The surface covered by the starting design, an 81-residue minibinder, was a largely helical face of an HTH merR-type domain-containing protein from Actinomycetota. Leucine, isoleucine, valine, methionine and phenylalanine side chains gave this face a hydrophobic character, with histidine, glutamine and glutamate among them. All structures and binding outcomes described here were predicted by computation rather than measured.

Target sequence: MEAGRYLFKVGNQLQKSGEPQGEVVMDYSKNVELLEPIDLSEHLDKVELYLGQVCQIAGISKMQLDYWTNKAQIPTKGKKQRIYDIDALETVMLIKQAKDKGLNLGAAIDAARRFREAGVKTPA

Starting binder sequence: SKLLKMILVFILAIRQLKIKLRRAQAEEEPNELRIRQIQRKIIIYKKIAEVWVQDLGRRLRRRGHGHSHGEIMYLLRLINQ

Structure prediction before any mutation:
């Protein structure tokens, strides 16, 4: 069995129980029910994006990003340079989308907030 | 490397989001707002991963790995599958 090779290759085919062959493999209907999507939130919560990267992704200038961050009170970290997480980046990109559709900045910020909040609620 | 690890995490996250999207689209009463939000997350994650792959490429060239072009293109392909 090449189980040890696949463990080393990080191929994600084996757990630490150590026997991929046998009747356990053949009981897919019950084994599949035990599986859930891999929870990546621990890793995704550690995402750090710097000002230049956010500007590159969102297609806006550094001056625009600084202004929008302050105006929208977008949470950031860092003392000497701002650090954005995925949620902060999404907010910036939504503001940009709204601005491209003709909303002024205040309306764009409000629309971005409502869009993100509506992800857990039905629109009225 | 931590950078490569995060790129791979995002590739996996994108694939899970695509599955979630297909399931949301297949519901008897699809929620269009939820579908659009999932689609937007996929786009955002792709853009982040692409920026990091570019950064990885720059780091590998600095370390003298001149043949890294194929590895970088492979990662970009995985991100956009």
């Amino acid at each position: 069995m090449e189980a040890g090779r696949y463990l080393f290759k990080v191929g994600n085919q084996l757990q630490k129980s150590g026997e991929p062959q046998g009747e356990v493999v053949m009981d897919y209907s019950k084994n599949v029910e035990l599986l859930e999507p891999i929870d990546l939130s621990e890793h995704l919560d550690k995402v750090e994006l710097y000002l230049g990267q956010v500007c590159q992704i969102a297609g806006i200038s550094k001056m625009q990003l600084d202004y929008w961050t302050n105006k929208a009170q977008i949470p950031t970290k860092g003392k000497k340079q701002r650090i954005y997480d995925i949620d902060a980046l999404e907010t910036v990109m939504l503001i940009k989308q709204a601005k491209d559709k003709g909303l002024n900045l205040g309306a764009a910020i409000d629309a971005a907030r409502r869009f993100r909040e509506a992800g857990v609620k039905t629109p009225a | 490397s931590k950078l490569l690890k995060m790129i791979l995490v995002f590739i996996l996250a994108i694939r899970q989001l695509k599955i979630k999207l297909r399931r949301a689209q297949a519901e008897e009463e699809p929620n269009e707002l939820r579908i659009r939000q999932i689609q937007r997350k996929i786009i955002i994650y792709k853009k982040i991963a692409e920026v990091w792959v570019q950064d990885l490429g720059r780091r590998l060239r600095r370390r003298g790995h001149g043949h890294s072009h194929g590895e970088i293109m492979y990662l970009l392909r995985l991100i956009n599958q």

On the binder's first helix, Met6, Val9 and Phe10 covered target Leu40, His43, Leu44, Val47 and Ile86. The second helix ran from target Phe115, past Met93 and Leu89, to Leu49 and Gln53. Each step introduced substitutions into the best design so far.

With p.Phe10Thr + p.Gln37Met, the binder was predicted to grip the target less well. Binder Phe10 had rested against target Leu44, Val47 and Ile86, while binder Gln37 had lain against target Phe115 and hydrogen-bonded to its backbone. The variant could not be placed reliably on the target. Loss of either the ring or the amide could have been responsible, and the starting design was retained.

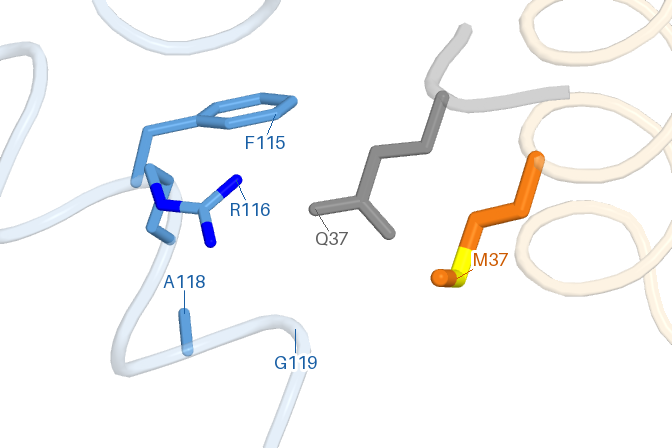
The p.Gln37Met substitution, with the old side chain in gray, the new one in orange and target Phe115, Arg116 and Ala118 in blue. These views use one predicted model apiece and draw its polar contacts as dashes; the text follows the consensus of the predictions, so the two can differ.

Against the starting design, p.Leu12Ala + p.Arg36Ala won on predicted affinity. Binder residue 12 only grazed target Leu40 before and after, and residue 36 had no stable partner in either form, so the local contacts did not explain the gain. The binder shifted, bringing its Leu8 against target Leu7 and its Arg40 against target Phe115, while its Val9 and Gln16 gave up contacts. Both alanines were carried forward.

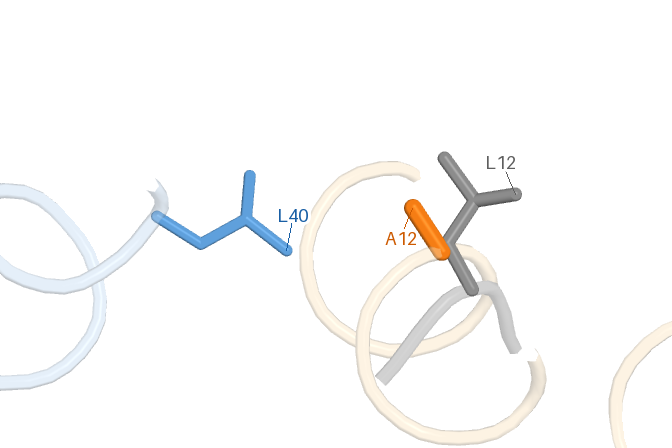
The p.Leu12Ala substitution beside target Leu40.

As a result of p.Trp52Tyr + p.Tyr74Asn, predicted affinity was gained. Binder Trp52 had covered target Val47 and Leu49, whereas the smaller tyrosine kept only Leu49. On the third helix, binder Tyr74 had engaged target Gly4 and Phe8, which asparagine released. The binder moved, its Val9 meeting target Leu44 and its Gln16 and Arg40 hydrogen-bonding to the backbones of target Ile38 and Met93. This reseating may have outweighed the lost packing, although neither substitution could be credited alone. Both were kept.

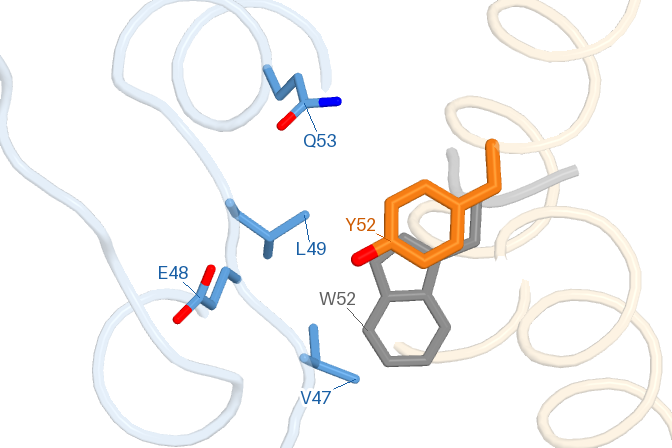
The p.Trp52Tyr substitution with target Val47, Glu48, Leu49 and Gln53.

Modelling of p.Leu8Val + p.Tyr52Val placed it below the best design so far. Binder Leu8 had by now no stable contact, and Val8 found target Val10, but binder Val52 lost the tyrosine's contact with target Leu49. Valine may have been too short to reach that loop, although the paired change and a shift of the binder left the cause uncertain.

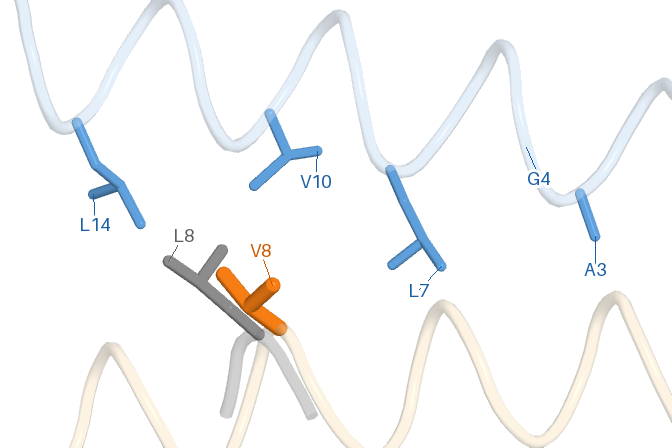
The p.Leu8Val substitution near target Leu7, Val10 and Leu14.

The verdict on p.Met6Leu + p.Arg23Leu was far poorer predicted binding. Binder Met6 had brushed target His43 and Val47, and leucine brushed only Val47. Binder residue 23 lost a marginal contact with target Val32, and the hydrogen bond from binder Arg40 to target Met93 disappeared. These modest changes did not readily explain so large a decline.

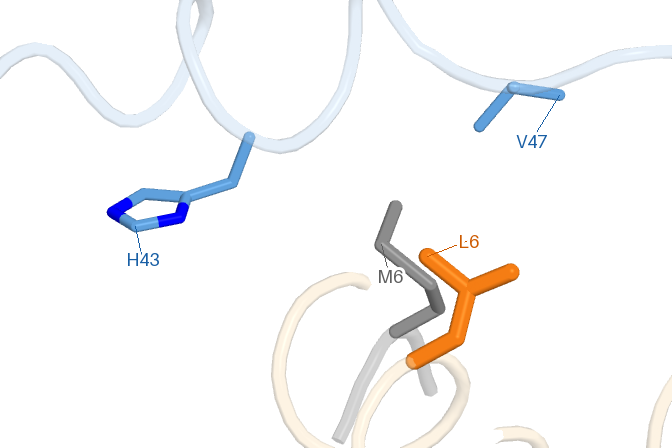
The p.Met6Leu substitution beside target His43 and Val47.

The p.Phe10Tyr mutant was classed as strongly reducing predicted affinity, and no reliable bound arrangement emerged. The only addition was a hydroxyl on the binder ring that had sat among target Leu44, Val47 and Ile86. This nonpolar cluster probably offered neither room nor a hydrogen-bonding partner for it.

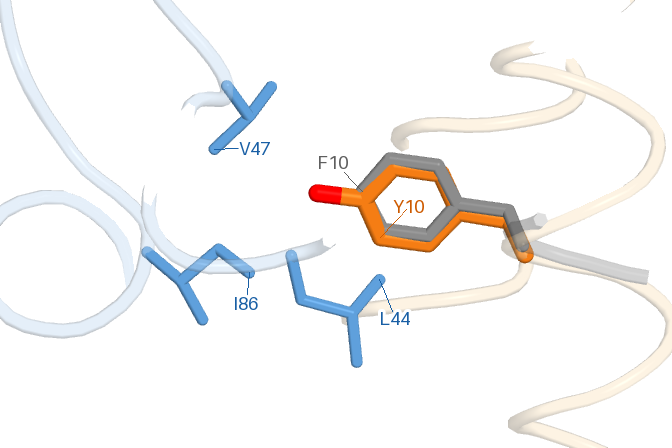
The p.Phe10Tyr substitution with target Leu44, Val47 and Ile86.

With p.Met6Gln, the binder was expected to hold the target far more weakly. Glutamine kept methionine's light contacts with target His43 and Val47 and also skimmed Leu44. The binder shifted, its Ala13 meeting target Leu44 and its Asp55 losing a hydrogen bond to target Gln53. An amide may have suited this partly nonpolar edge poorly, but nonpolar leucine had also appeared in a much weaker variant, so methionine's shape may have mattered too.

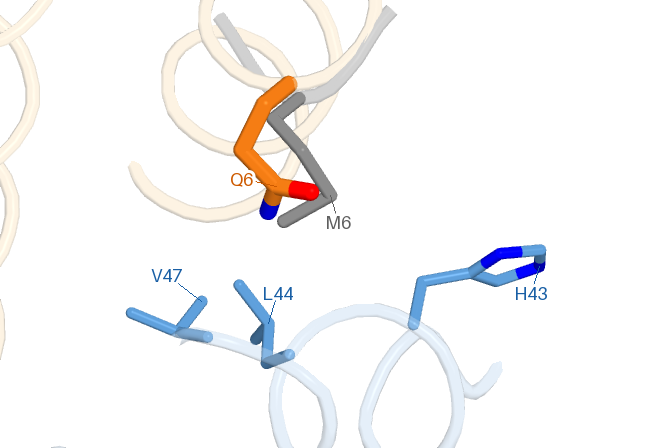
The p.Met6Gln substitution near target His43, Leu44 and Val47.

Against the best design so far, p.Arg22Lys + p.Tyr52Ser lost heavily on predicted affinity. Binder residue 22 had no lasting target contact in either form. Serine abandoned the tyrosine's contact with target Leu49, and binder Ile48 and Lys47 also parted from target Leu49 and Ile57, respectively. Removing the ring plausibly loosened this end of the second helix, although its effect was not isolated.

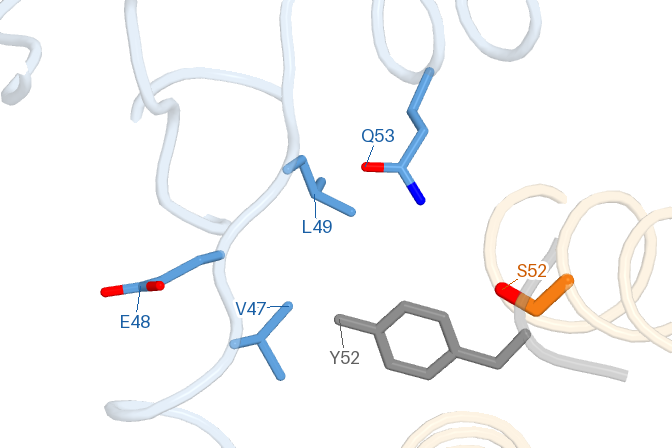
The p.Tyr52Ser substitution with target Val47, Glu48, Leu49 and Gln53.

As a result of p.Phe10Tyr + p.Asp55Glu, much predicted affinity was lost. Binder Phe10 had occupied its hydrophobic cluster and binder Asp55 had hydrogen-bonded to target Gln53, but the variant's contacts could not be assigned with confidence. Tyr10 alone had already produced such a result, and lengthening the acidic side chain did not rescue it.

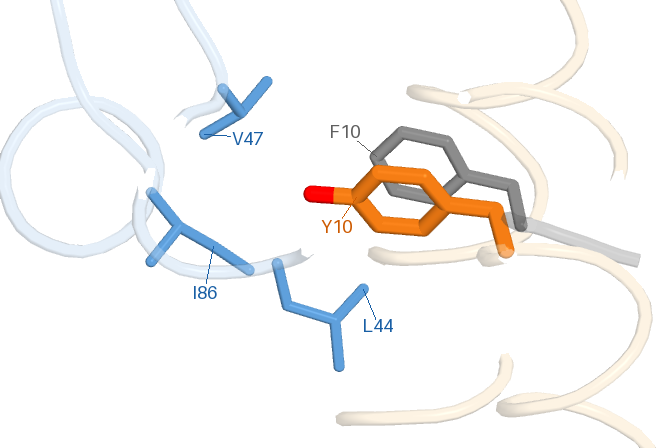
The p.Phe10Tyr substitution beside target Leu44, Val47 and Ile86.

Modelling of p.Ala12Leu + p.Tyr52Arg ranked it far below the best design so far. Binder Leu12 pressed against target Leu40, which alanine had only grazed, and binder Arg52 exchanged packing on target Leu49 for a hydrogen bond to the Glu48 backbone. Binder Val51 and Asp55 both lost target Gln53. The new contacts apparently failed to compensate for those surrendered along the second helix.

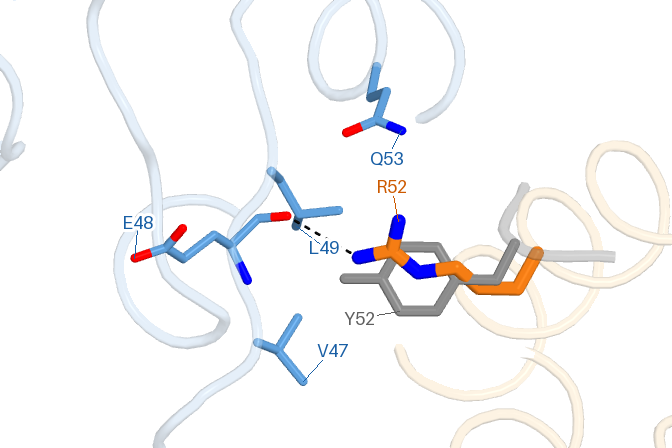
The p.Tyr52Arg substitution with target Val47, Glu48, Leu49 and Gln53.

The net result of p.Ile14Leu was essentially unchanged predicted binding. Neither isomer made a stable contact with the target, consistent with a tolerant position, although binder Arg40 lost its hydrogen bond to target Met93. The step offered no clear advantage, and Ile14 was retained.

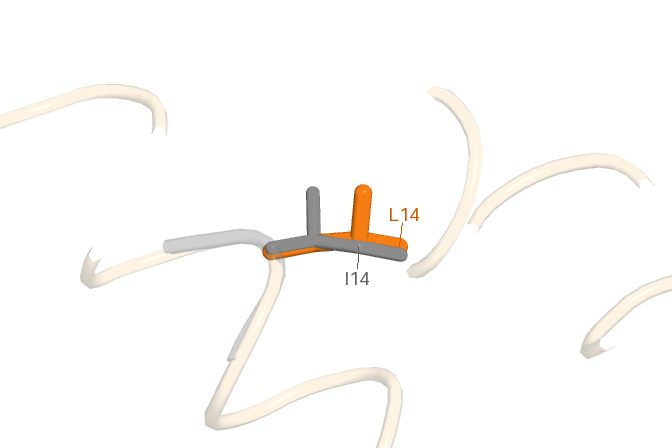
The p.Ile14Leu substitution, with no target residue close enough to be drawn.

The p.Lys47Ile mutant was predicted to be strongly affinity-reducing. Binder Lys47 had lain against target Ile57 and Met93, and the variant had no dependable placement. Lysine's flexible methylene chain can pack on nonpolar groups while its charge stays in water, an arrangement that the shorter, branched isoleucine probably could not reproduce.

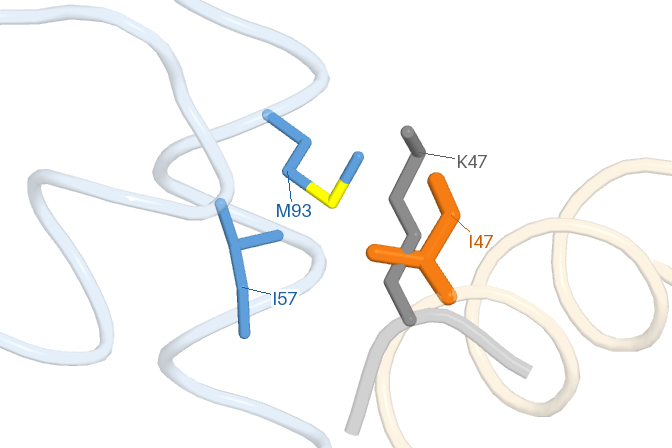
The p.Lys47Ile substitution beside target Ile57 and Met93.

With p.Arg22Ile + p.Lys47Ile, the modelled grip on the target was far weaker. Binder Arg22 had no stable partner, whereas Lys47 had spanned target Ile57 and Met93, and again no convincing complex formed. Since Ile47 alone had sufficed for this, the step revealed little about position 22.

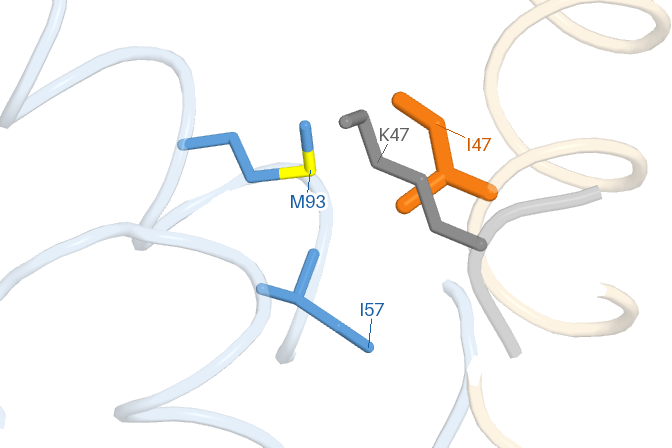
The p.Lys47Ile substitution with target Ile57 and Met93.

Compared with the best design so far, p.Tyr45Leu lost on predicted affinity. Binder Tyr45 had packed against target Leu44 and Ile86, which leucine scarcely reached, and binder Phe10 also lost its contact with target Ile86. The broad ring thus seemed both to cover this patch and to support the packing of the neighbouring helix.

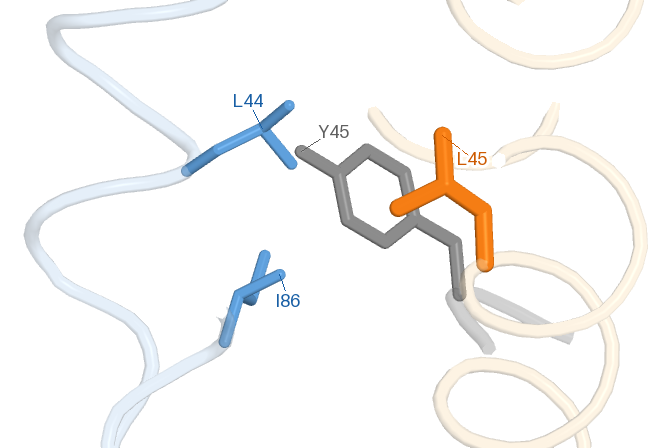
The p.Tyr45Leu substitution beside target Leu44 and Ile86.

As a result of p.Tyr52His, computed affinity fell. Histidine made only glancing contact with target Leu49, where tyrosine had packed, and distant binder Leu33 lost target Ala118. This single substitution suggested that a smaller, more polar ring covered the target leucine less effectively.

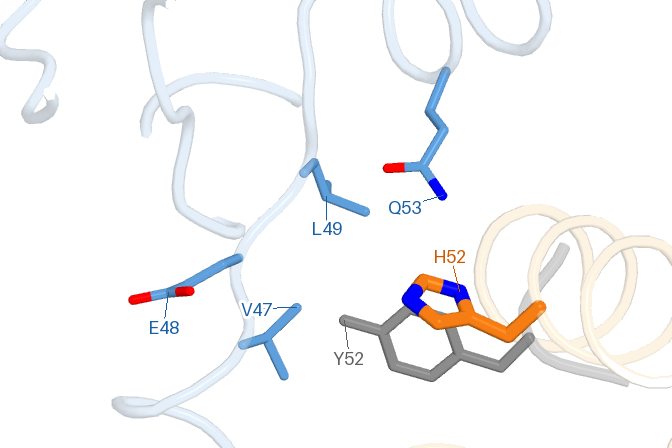
The p.Tyr52His substitution with target Val47, Glu48, Leu49 and Gln53.

Modelling of p.Ala12Gly + p.Tyr45Phe put it far below the best design so far. Binder Phe45 preserved the packing on target Leu44 and Ile86, while Gly12 lost alanine's slight contact with target Leu40. The binder shifted, detaching its Leu33 and Gln37 from target Ala118 and Phe115. Glycine may have destabilised the first helix, or the tyrosine hydroxyl may have mattered; this step could not distinguish the two.

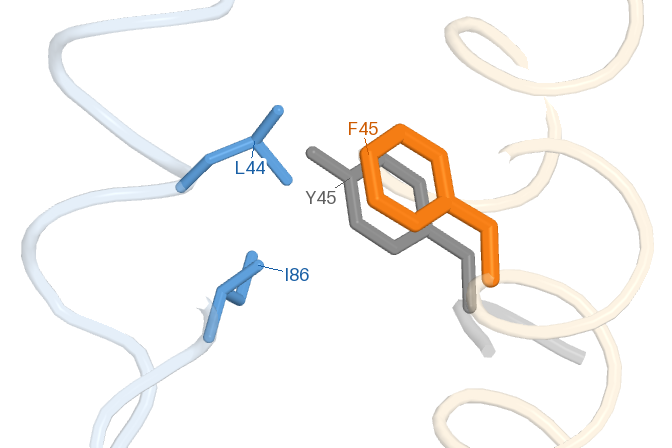
The p.Tyr45Phe substitution beside target Leu44 and Ile86.

The verdict on p.Arg40Met was greatly improved predicted binding. Binder Arg40 had hydrogen-bonded to target Gln97 and the Met93 backbone, whereas methionine nestled among target Met93, Leu94, Gln97 and Phe115. As the binder resettled, its Gln37 gained a hydrogen bond to the target Ala118 backbone and its Lys41 formed a salt bridge with target Glu90. A flexible, uncharged side chain probably suited this mostly hydrophobic site better than a guanidinium group, and the substitution was kept.

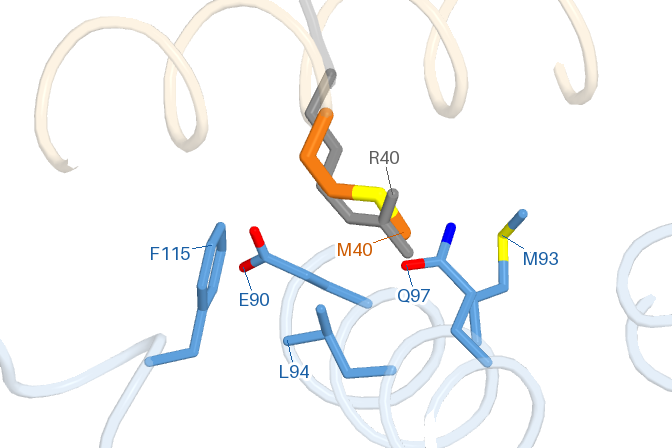
The p.Arg40Met substitution among target Glu90, Met93, Leu94, Gln97 and Phe115.

The best design overall carried p.Leu12Ala + p.Arg36Ala + p.Arg40Met + p.Trp52Tyr + p.Tyr74Asn. Its interface was modelled with confidence, and its predicted binding was far better than that of the starting design.

Final binder sequence: SKLLKMILVFIAAIRQLKIKLRRAQAEEEPNELRIAQIQMKIIIYKKIAEVYVQDLGRRLRRRGHGHSHGEIMNLLRLINQ

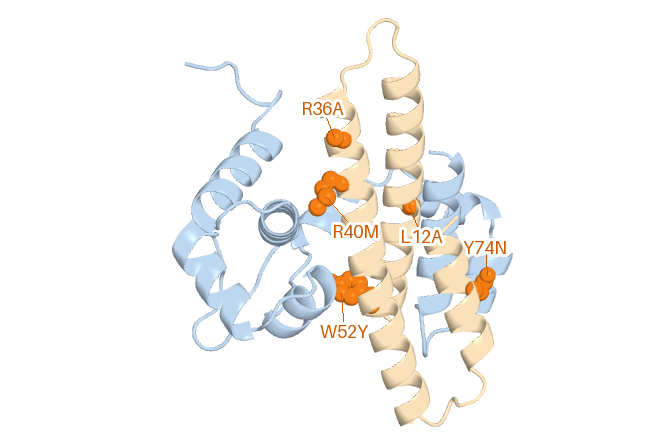
The final complex, with the target in pale blue, the binder in pale orange and the side chains that differ from the start as orange spheres.

Taken together, the predictions favoured a binder that laid two helices across the target's hydrophobic face with closely fitted side chains. The clearest preferences were for binder Phe10 against target Leu44, Val47 and Ile86, binder Tyr45 beside it, and binder Met40 among target Met93, Leu94 and Phe115. They also favoured a long, flexible lysine at binder position 47, tyrosine at 52 over target Leu49, and methionine at 6. Binder Ile44, Ile48 and Val51 completed the nonpolar strip, flanked by polar links from binder Gln37, Lys41 and Gln54, although none of these was tested alone. Binder Ala12, Ala36 and Asn74 were supported only as members of pairs.

The predictions disfavoured an added hydroxyl at binder position 10, glutamine at 6, isoleucine at 47 and leucine at 45. Every variant that replaced Tyr52 with a smaller or charged residue also fared worse. Neither added hydrophobicity nor a new contact was sufficient in itself, and the favoured side chains appeared to be those whose reach and shape matched the patch beneath them.